Student: The target is a DUF3467 domain-containing protein, with this sequence: MDTSSKAALNPGDVQGIVFTLDGVDELTFARILRDVMGEATFGRPLQIQAQEPRPGLSARLTVAFRRQDRTRAVTAMQRLKTLLLRYGVQVDSVRVPGPGEAM

The starting binder is a nanobody: QLQLQESGPGLVKPSETLSLTCTVSGGSISSVRYLWGWIRQPPGKGLEWIGHIYSVGRAFYNPSLENRVTISVDTSKNQFSLKLSSVTAADTAVYYCARARVLFIGAFEPKFDYRGQGTLVTVSS

Structure prediction before any mutation:
């Protein structure tokens, strides 16, 4: 049985910048996700992970990147902050893993 | 009920372009919740992810095929397509179109949750 989705990334190489989107409903999240899908900034080599809102759980977007791609991930993080303002979502600080930080 | 149906020629000559279409019924290709992909299985081998496309028309490809593959979407026909150029005998396979929930955006193989019956494409003189 081929579970090819497991072979995409080495977990030890991947870091994440997590955006927790408090108060964002399913409709607004779908609009945000559509905008993210359409921008080259959020593409290769990055992976944007999406978790839609559920009862009791805020929606999340994670900029997942290999350590070598940190500069591109920071650019994507800055763009995502600006994009979220279009929807009245202000995320003023997010933790960005350091260049030498272990997973 | 969601149905995915592959269509296209079953025989393609070497050096030509393999072209397939997937028709989606019972669901909308415009939904942001889903991505649409192509996978293949050469004889005696495992499944290989070819690539996938998001509803907005943004496509991502397996790096091993990237320079030969194009996936596109036609939302007005509720269809998406595969073109694979410069084929050789190594491209002989059963080709499947497939759907996955959007859990990520990127050039990584998705976990497909539904696929068509598949269509055999033979590359032969």
């Amino acid at each position: 049985m081929d579970t090819s989705s497991k072979a995409a990334l080495n977990p030890g190489d991947v870091q994440g910048i997590v955006f927790t989107l408090d108060g964002v409903d399913e409709l607004t999240f779908a609009r945000i996700l559509r905008d993210v899908m359409g921008e080259a900034t959020f593409g290769r080599p990055l992976q944007i992970q999406a978790q839609e809102p559920r009862p009791g759980l805020s929606a999340r977007l994670t900029v997942a990147f290999r350590r070598q791609d940190r500069t591109r991930a920071v650019t994507a993080m800055q763009r995502l902050k600006t994009l979220l303002l279009r929807y009245g979502v202000q995320v003023d600080s997010v933790r960005v893993p350091g260049p030498g930080e272990a997973m | 009920q969601l149905q995915l149906q592959e269509s296209g020629p079953g025989l393609v000559k070497p050096s030509e372009t393999l072209s397939l279409t997937c028709t989606v019924s019972g669901g909308s290709i415009s939904s942001v919740r889903y991505l649409w992909g192509w996978i293949r299985q050469p004889p005696g081998k495992g499944l290989e992810w070819i690539g996938h496309i998001y509803s907005v028309g943004r496509a991502f490809y397996n790096p091993s095929l990237e320079n030969r593959v194009t996936i596109s979407v036609d939302t007005s026909k509720n269809q998406f397509s595969l073109k694979l150029s410069s084929v050789t005998a190594a491209d002989t396979a059963v080709y499947y179109c497939a759907r996955a929930r959007v859990l990520f955006i990127g050039a990584f193989e998705p976990k497909f949750d539904y696929r068509g019956q598949g269509t055999l494409v033979t590359v032969s003189s």

Where do the two meet?

Tutor: The structures and binding effects discussed here may be plausible, but all are predicted rather than measured. Numbering is sequential along each chain and follows no antibody scheme.

The site includes a target helix carrying Ala30, Arg34 and Met37, a loop from Glu39 to Leu46, and a strand from Gln47 to Ala50. The binder's Val32 in CDR1, Tyr54 and Val56 in CDR2, and Val102 and Ile105 in CDR3 gather around target Met37. Binder Arg58 and Phe60 meet the loop, while Leu103 and Ile105 pair their backbones with target Ala50 and Ile48. Salt bridges join binder Arg33 to target Glu26 and Glu52, and binder framework residue Glu66 to target Arg44.

Student: The first step is p.Arg58Val, in the binder's CDR2. How does it fare?

Tutor: It is strongly disfavored by the calculation. Arg58 hydrogen-bonds to the backbone of target Met37 and Glu39 and rests against Ala40, whereas the valine variant has no reliable placement. Valine's short hydrocarbon side chain cannot donate hydrogen bonds, which probably costs the binder its hold at the end of the helix.

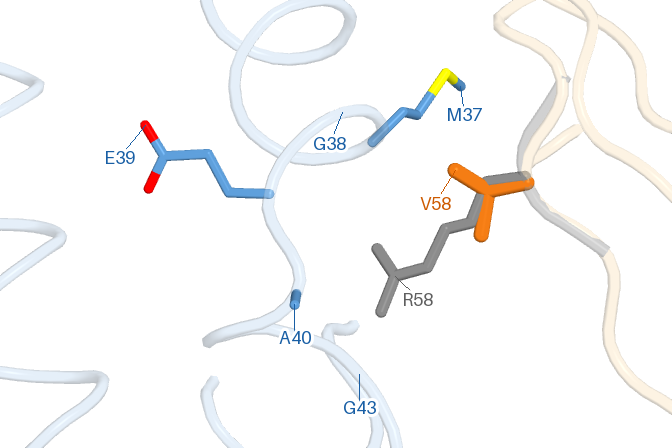
The p.Arg58Val variant is overlaid on the earlier pose, with the old side chain gray, the new one orange, and target residues including Met37, Glu39 and Ala40 blue. Here and below, any dashes link polar atoms that lie close in one sampled model; some don't hold up in repeat predictions, and the text doesn't count them.

Student: What about p.Arg58Asn?

Tutor: This is predicted to be damaging, though less severely, and the binding mode is again uncertain. Asparagine can donate hydrogen bonds, but it lacks arginine's reach and charge, so it may be only a partial replacement. The starting design remains the reference, the best so far, on which each step is built.

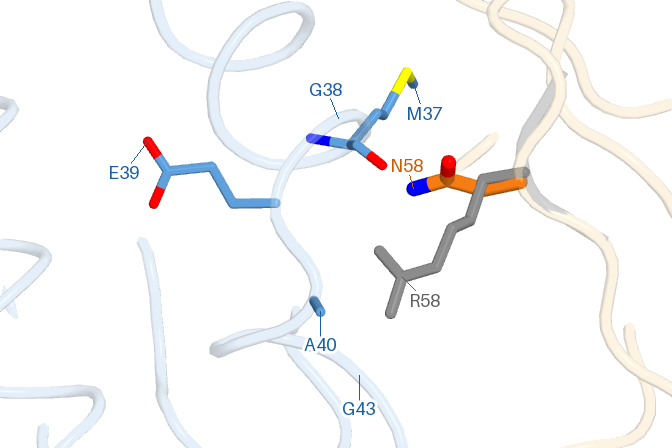
The p.Arg58Asn variant is overlaid on the earlier pose near target Met37, Glu39 and Ala40.

Student: What does p.Val32Gly do in CDR1?

Tutor: The calculation disfavors it heavily. Val32 lies against Ala30, Arg34 and Met37 on the target helix, and with glycine no dependable complex emerges. Removing the side chain probably leaves that surface uncovered and may also loosen the binder's loop.

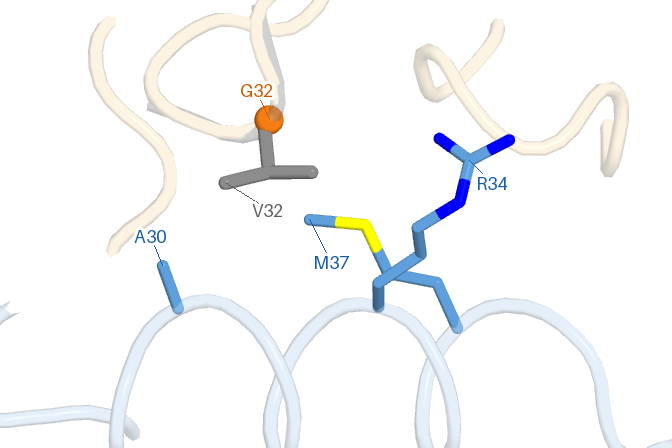
Target Ala30, Arg34 and Met37 are shown with p.Val32Gly, placed on the earlier pose.

Student: And p.Phe108Ile, in CDR3?

Tutor: That is predicted to be advantageous, and it becomes the reference. Phenylalanine contacts target Leu9 and Gln47, while isoleucine keeps only Gln47. Elsewhere, binder Phe60 gains contact with target Arg44, and binder Ile105 with target Ile48. A smaller hydrophobic side chain may let the rest of the interface settle closer.

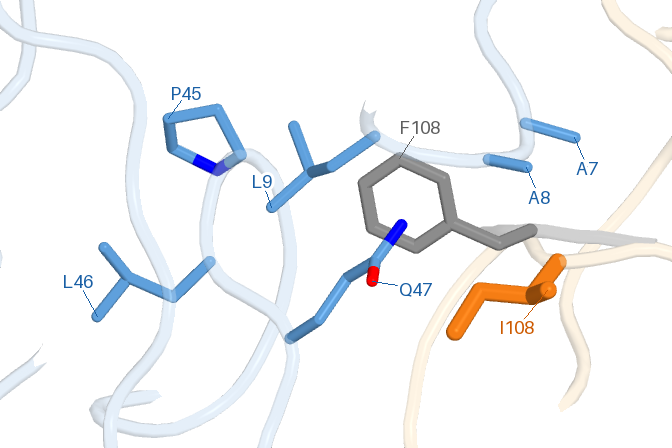
The p.Phe108Ile substitution is shown beside target Ala8, Leu9 and Gln47.

Student: How does p.Phe60Tyr + p.Val102Ala compare with that reference?

Tutor: The pair is strongly disfavored by the calculation. In the reference, Phe60 lies against target Gly43 and Arg44, and Val102 against Met37; the variant's contacts cannot be trusted. Tyrosine adds a hydroxyl that may be hard to accommodate, and alanine removes hydrophobic bulk. Either or both could be responsible.

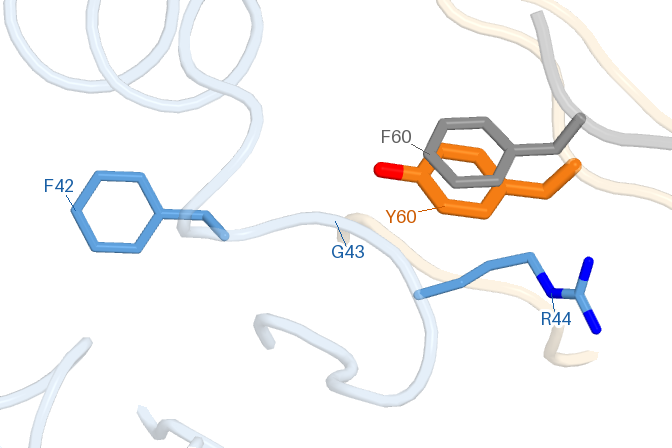
The p.Phe60Tyr substitution is shown with target Phe42, Gly43 and Arg44.

Student: What happens with p.Tyr54Ile in CDR2?

Tutor: It is predicted to be very damaging. The tyrosine sits against target Met37, and with isoleucine the binder finds no convincing position. Aromatic rings associate well with methionine's sulfur and methyl group, so a branched aliphatic side chain may be a poor substitute despite being hydrophobic.

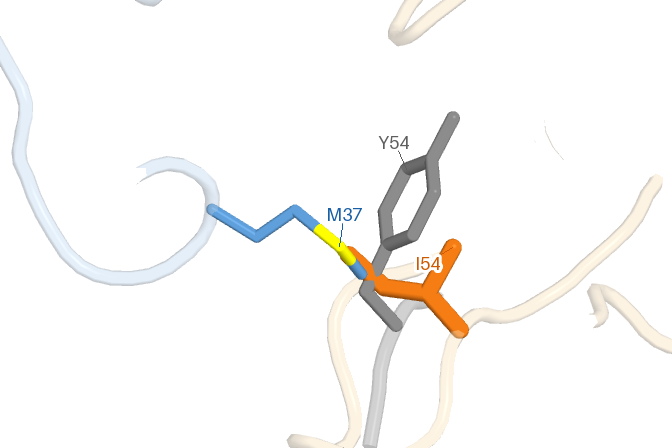
The p.Tyr54Ile substitution is shown next to target Met37.

Student: Back in CDR1, how does p.Val32Met do?

Tutor: It is sharply disfavored by the calculation. Valine's fit against target Ala30, Arg34 and Met37 gives way to an uncertain arrangement. Since both glycine and the longer methionine fare badly, I infer that this spot needs a compact side chain that fills it without crowding.

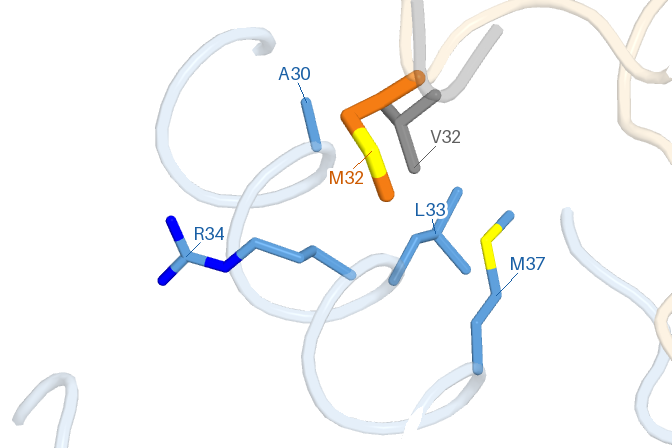
Target Ala30, Leu33, Arg34 and Met37 are drawn around p.Val32Met.

Student: What is the prediction for p.Ile105Trp in CDR3?

Tutor: It comes out as severely damaging. Ile105 nestles against target Met37 and Ile48 while its backbone hydrogen-bonds to that of Ile48, so it engages both helix and strand. The tryptophan variant has no well-defined docking. Its large indole may not fit there and could pull the paired backbones apart.

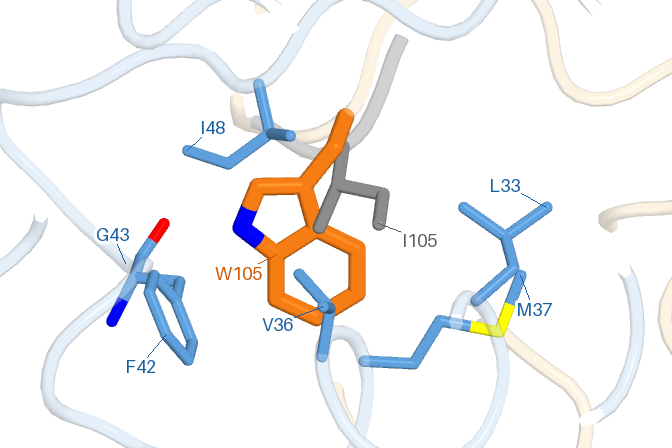
The p.Ile105Trp variant is superimposed on the earlier pose among target Val36, Met37, Phe42 and Ile48.

Student: And p.Val102Asn, in the same loop?

Tutor: The calculation strongly disfavors it. Val102 offers a nonpolar surface to target Met37, and no trustworthy interface is modelled with asparagine. The two are similar in size, so polarity is a likely cause: burying an amide is costly without hydrogen-bond partners.

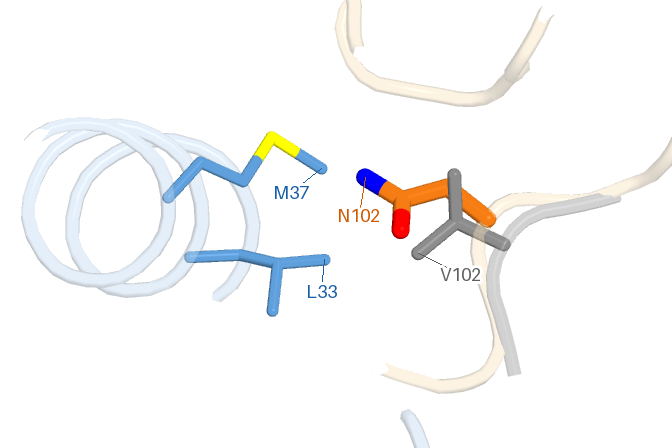
Target Leu33 and Met37 are shown with p.Val102Asn, overlaid on the earlier pose.

Student: How is p.Val56Leu received in CDR2?

Tutor: It is predicted to be highly damaging. Val56 touches target Arg34 and Met37, but the leucine variant cannot be placed with confidence. Both residues are hydrophobic, which suggests that leucine's extra length or different branching is the problem against this helix.

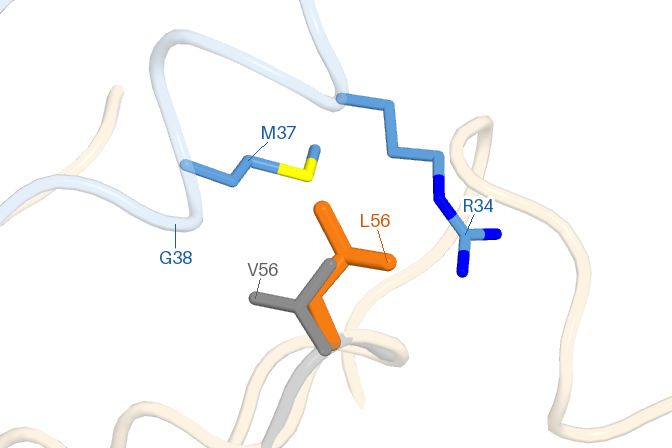
The p.Val56Leu variant is set on the earlier pose beside target Arg34, Met37 and Gly38.

Student: What comes of p.Phe60Gln?

Tutor: This step is heavily disfavored by the calculation. The phenyl ring covers target Gly43 and Arg44, and glutamine leaves the complex poorly defined. Glycine exposes its backbone to neighbors, and a flat ring probably covers that surface better than a flexible polar chain can.

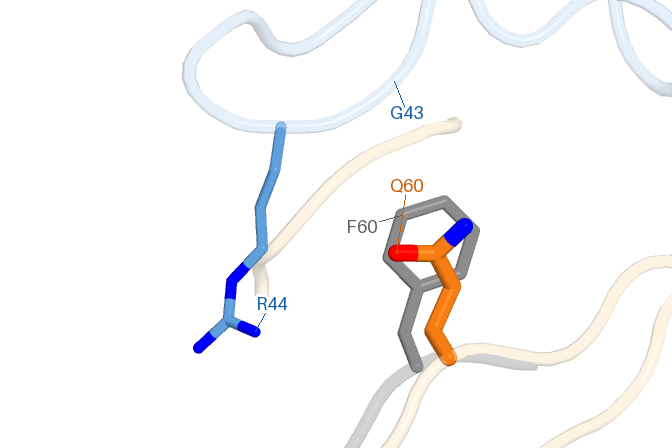
The p.Phe60Gln substitution is shown with target Gly43 and Arg44.

Student: And p.Tyr54Gln?

Tutor: It too is predicted to be very damaging. No credible arrangement replaces the one in which tyrosine meets target Met37. Neither nonpolar isoleucine nor polar glutamine stands in for Tyr54, which points to the ring's shape or aromatic character. The reference still carries only p.Phe108Ile.

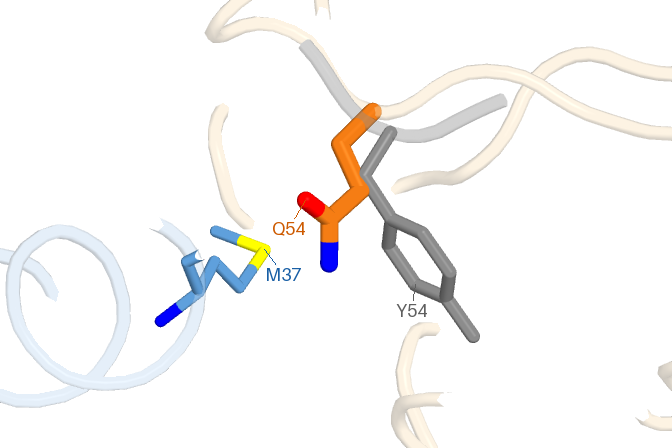
Target Met37 is drawn beside p.Tyr54Gln.

Student: What does p.Ala107Pro do in CDR3?

Tutor: It is strongly favored by the calculation and joins the reference. Alanine contacts target Arg44, whereas proline only grazes Lys6, Ala7 and Gly43. Elsewhere, binder Arg58 gains a hydrogen bond to the backbone of target Phe42. Proline's own contacts do not explain so large a gain. Its ring restricts the backbone, so it may hold CDR3 in a shape suited to the site.

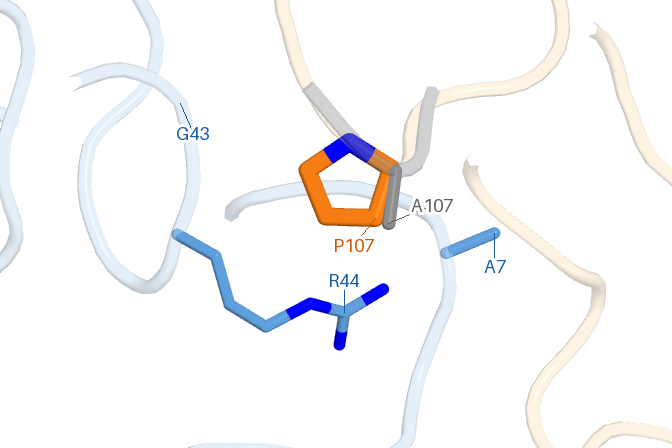
The p.Ala107Pro substitution is shown with target Ala7, Gly43 and Arg44.

Student: How about p.Phe104Tyr + p.Ile108Leu, both in CDR3?

Tutor: Together they are predicted to be advantageous, and both are carried forward. Tyr104 keeps phenylalanine's contacts with target Gln47 and Gln49, polar neighbors that could suit a hydroxyl. Ile108 by now touches target Ala7 and Gln47, while Leu108 meets Ala8, Leu9 and Gln47. The salt bridge from binder Glu66 to target Arg44 is lost. Leucine may fit that nonpolar patch better, but neither substitution can be credited separately.

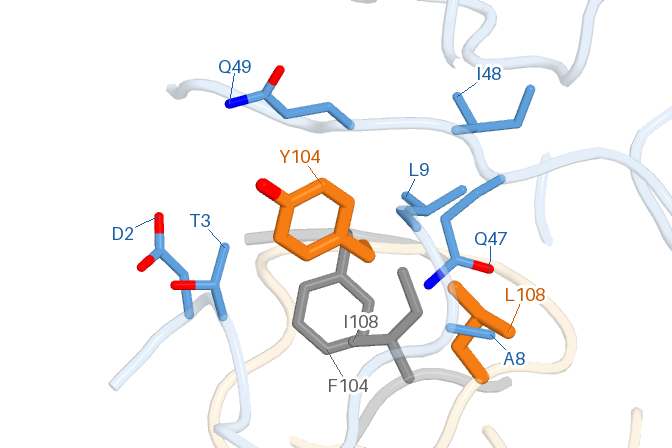
The p.Phe104Tyr + p.Ile108Leu pair is shown with target Ala8, Leu9, Gln47 and Gln49.

Student: What follows from p.Gly106Val, between those positions?

Tutor: The calculation disfavors it strongly. Gly106 only brushes target Leu46 and Gln47, yet with valine the binder has no reliable seat. Lost contact hardly explains that. There may be no room for a side chain, or the loop may need backbone angles that glycine adopts more easily.

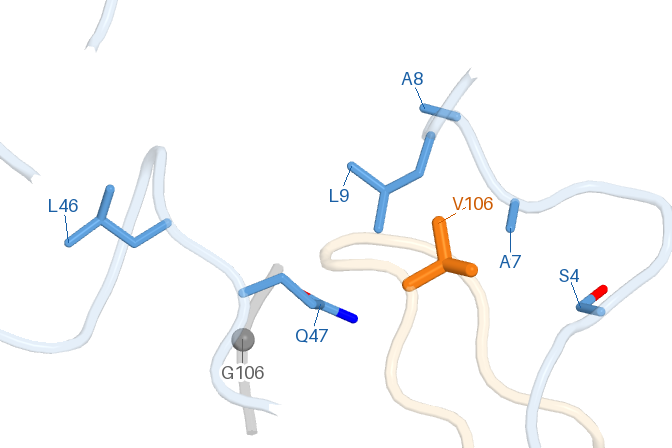
The p.Gly106Val variant is overlaid on the earlier pose near target Leu9, Leu46 and Gln47.

Student: How does p.Arg33Tyr + p.Arg58Asn fare, across CDR1 and CDR2?

Tutor: The combination is predicted to be damaging. Position 33 trades its salt bridge with target Glu26 for tyrosine contacts with Ala30, Leu33 and Glu52. In this reference, Arg58 hydrogen-bonds to the backbone of target Met37, Glu39 and Ala40 and leans on Ala40; asparagine keeps only the bond to Met37. Binder Val32 gains contact with target Leu33 and binder Glu66 regains its bridge to Arg44, but these evidently do not compensate. This step alone cannot apportion the loss.

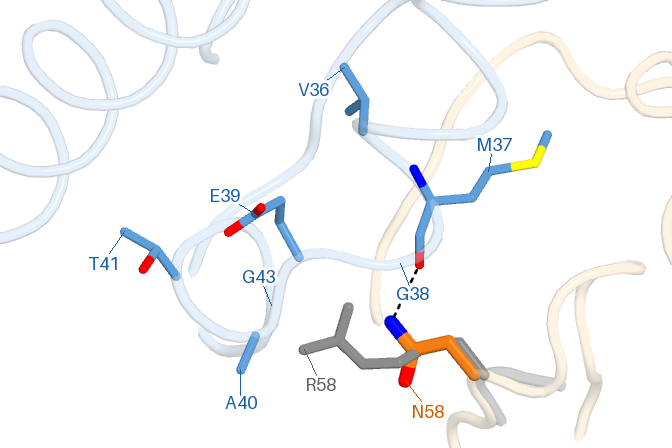
The p.Arg58Asn substitution of this pair is shown with target Met37, Glu39 and Ala40.

Student: And p.Arg58Asn by itself, on the current reference?

Tutor: It is also disfavored by the calculation. Asn58 again bonds to the backbone of target Met37 but loses Glu39 and Ala40, supporting the idea that arginine's reach matters. This substitution could therefore account for the previous step's loss, and the effect of Tyr33 alone remains unknown.

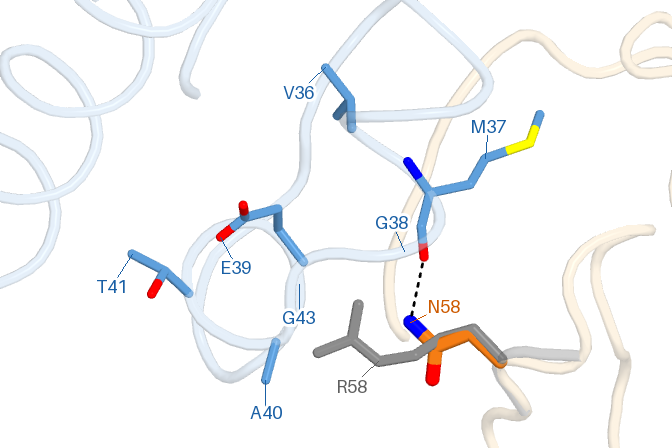
The single substitution p.Arg58Asn is shown beside target Met37, Gly38, Glu39 and Ala40.

Student: What about p.Lys111Asp in CDR3?

Tutor: It is predicted to be tolerated, with essentially no change, so the reference keeps lysine. Lys111 makes only glancing contact with target Thr3, and aspartate has no persistent target partner. Binder Leu108 picks up contact with target Ala7 and a backbone hydrogen bond to Gln47, without a net benefit. Position 111 is probably too peripheral for a charge reversal to matter much.

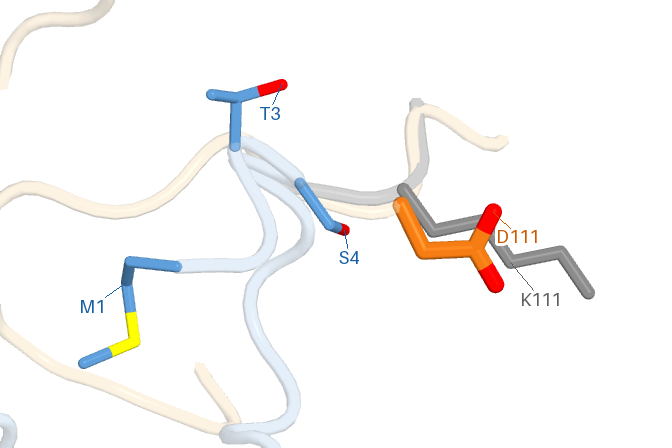
The p.Lys111Asp substitution is shown with target Met1, Thr3 and Ser4.

Student: Which design is best overall?

Tutor: The one carrying p.Phe104Tyr + p.Ala107Pro + p.Phe108Leu relative to the start. The calculation favors it strongly over the starting nanobody, and its interface is modelled with confidence. Its sequence is: QLQLQESGPGLVKPSETLSLTCTVSGGSISSVRYLWGWIRQPPGKGLEWIGHIYSVGRAFYNPSLENRVTISVDTSKNQFSLKLSSVTAADTAVYYCARARVLYIGPLEPKFDYRGQGTLVTVSS

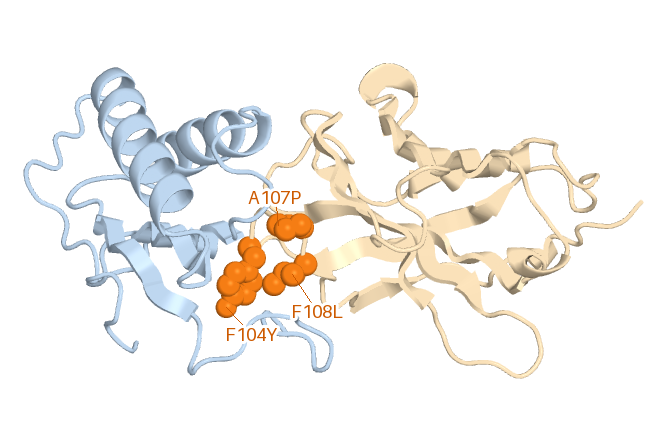
The whole final complex is shown with the target pale blue, the binder pale orange, and the side chains that differ from the start as orange spheres.

Student: So what does this target want from a binder?

Tutor: The predictions favor a closely fitted, largely nonpolar pocket around target Met37, built from compact valines at binder positions 32, 56 and 102, an aromatic ring at 54 and isoleucine at 105. Where the target helix runs into its loop, they favor the long hydrogen-bond donor Arg58 against the backbone and the flat ring of Phe60 over target Gly43.

Along the target strand, the favored CDR3 keeps backbone pairing through Leu103 and Ile105, with glycine at 106 and proline at 107. It places an aromatic residue at 104 against target Gln47 and Gln49, and an aliphatic one at 108 near target Leu9 and Gln47. The charge at binder position 111 appears to matter little, and the salt bridge from binder Glu66 seems dispensable.

The predictions argue against resizing the pocket residues or replacing them with amides, shortening Arg58, removing the ring at 60, or adding bulk at 106. The predicted gains come from adjusting CDR3 while leaving the pocket around target Met37 intact.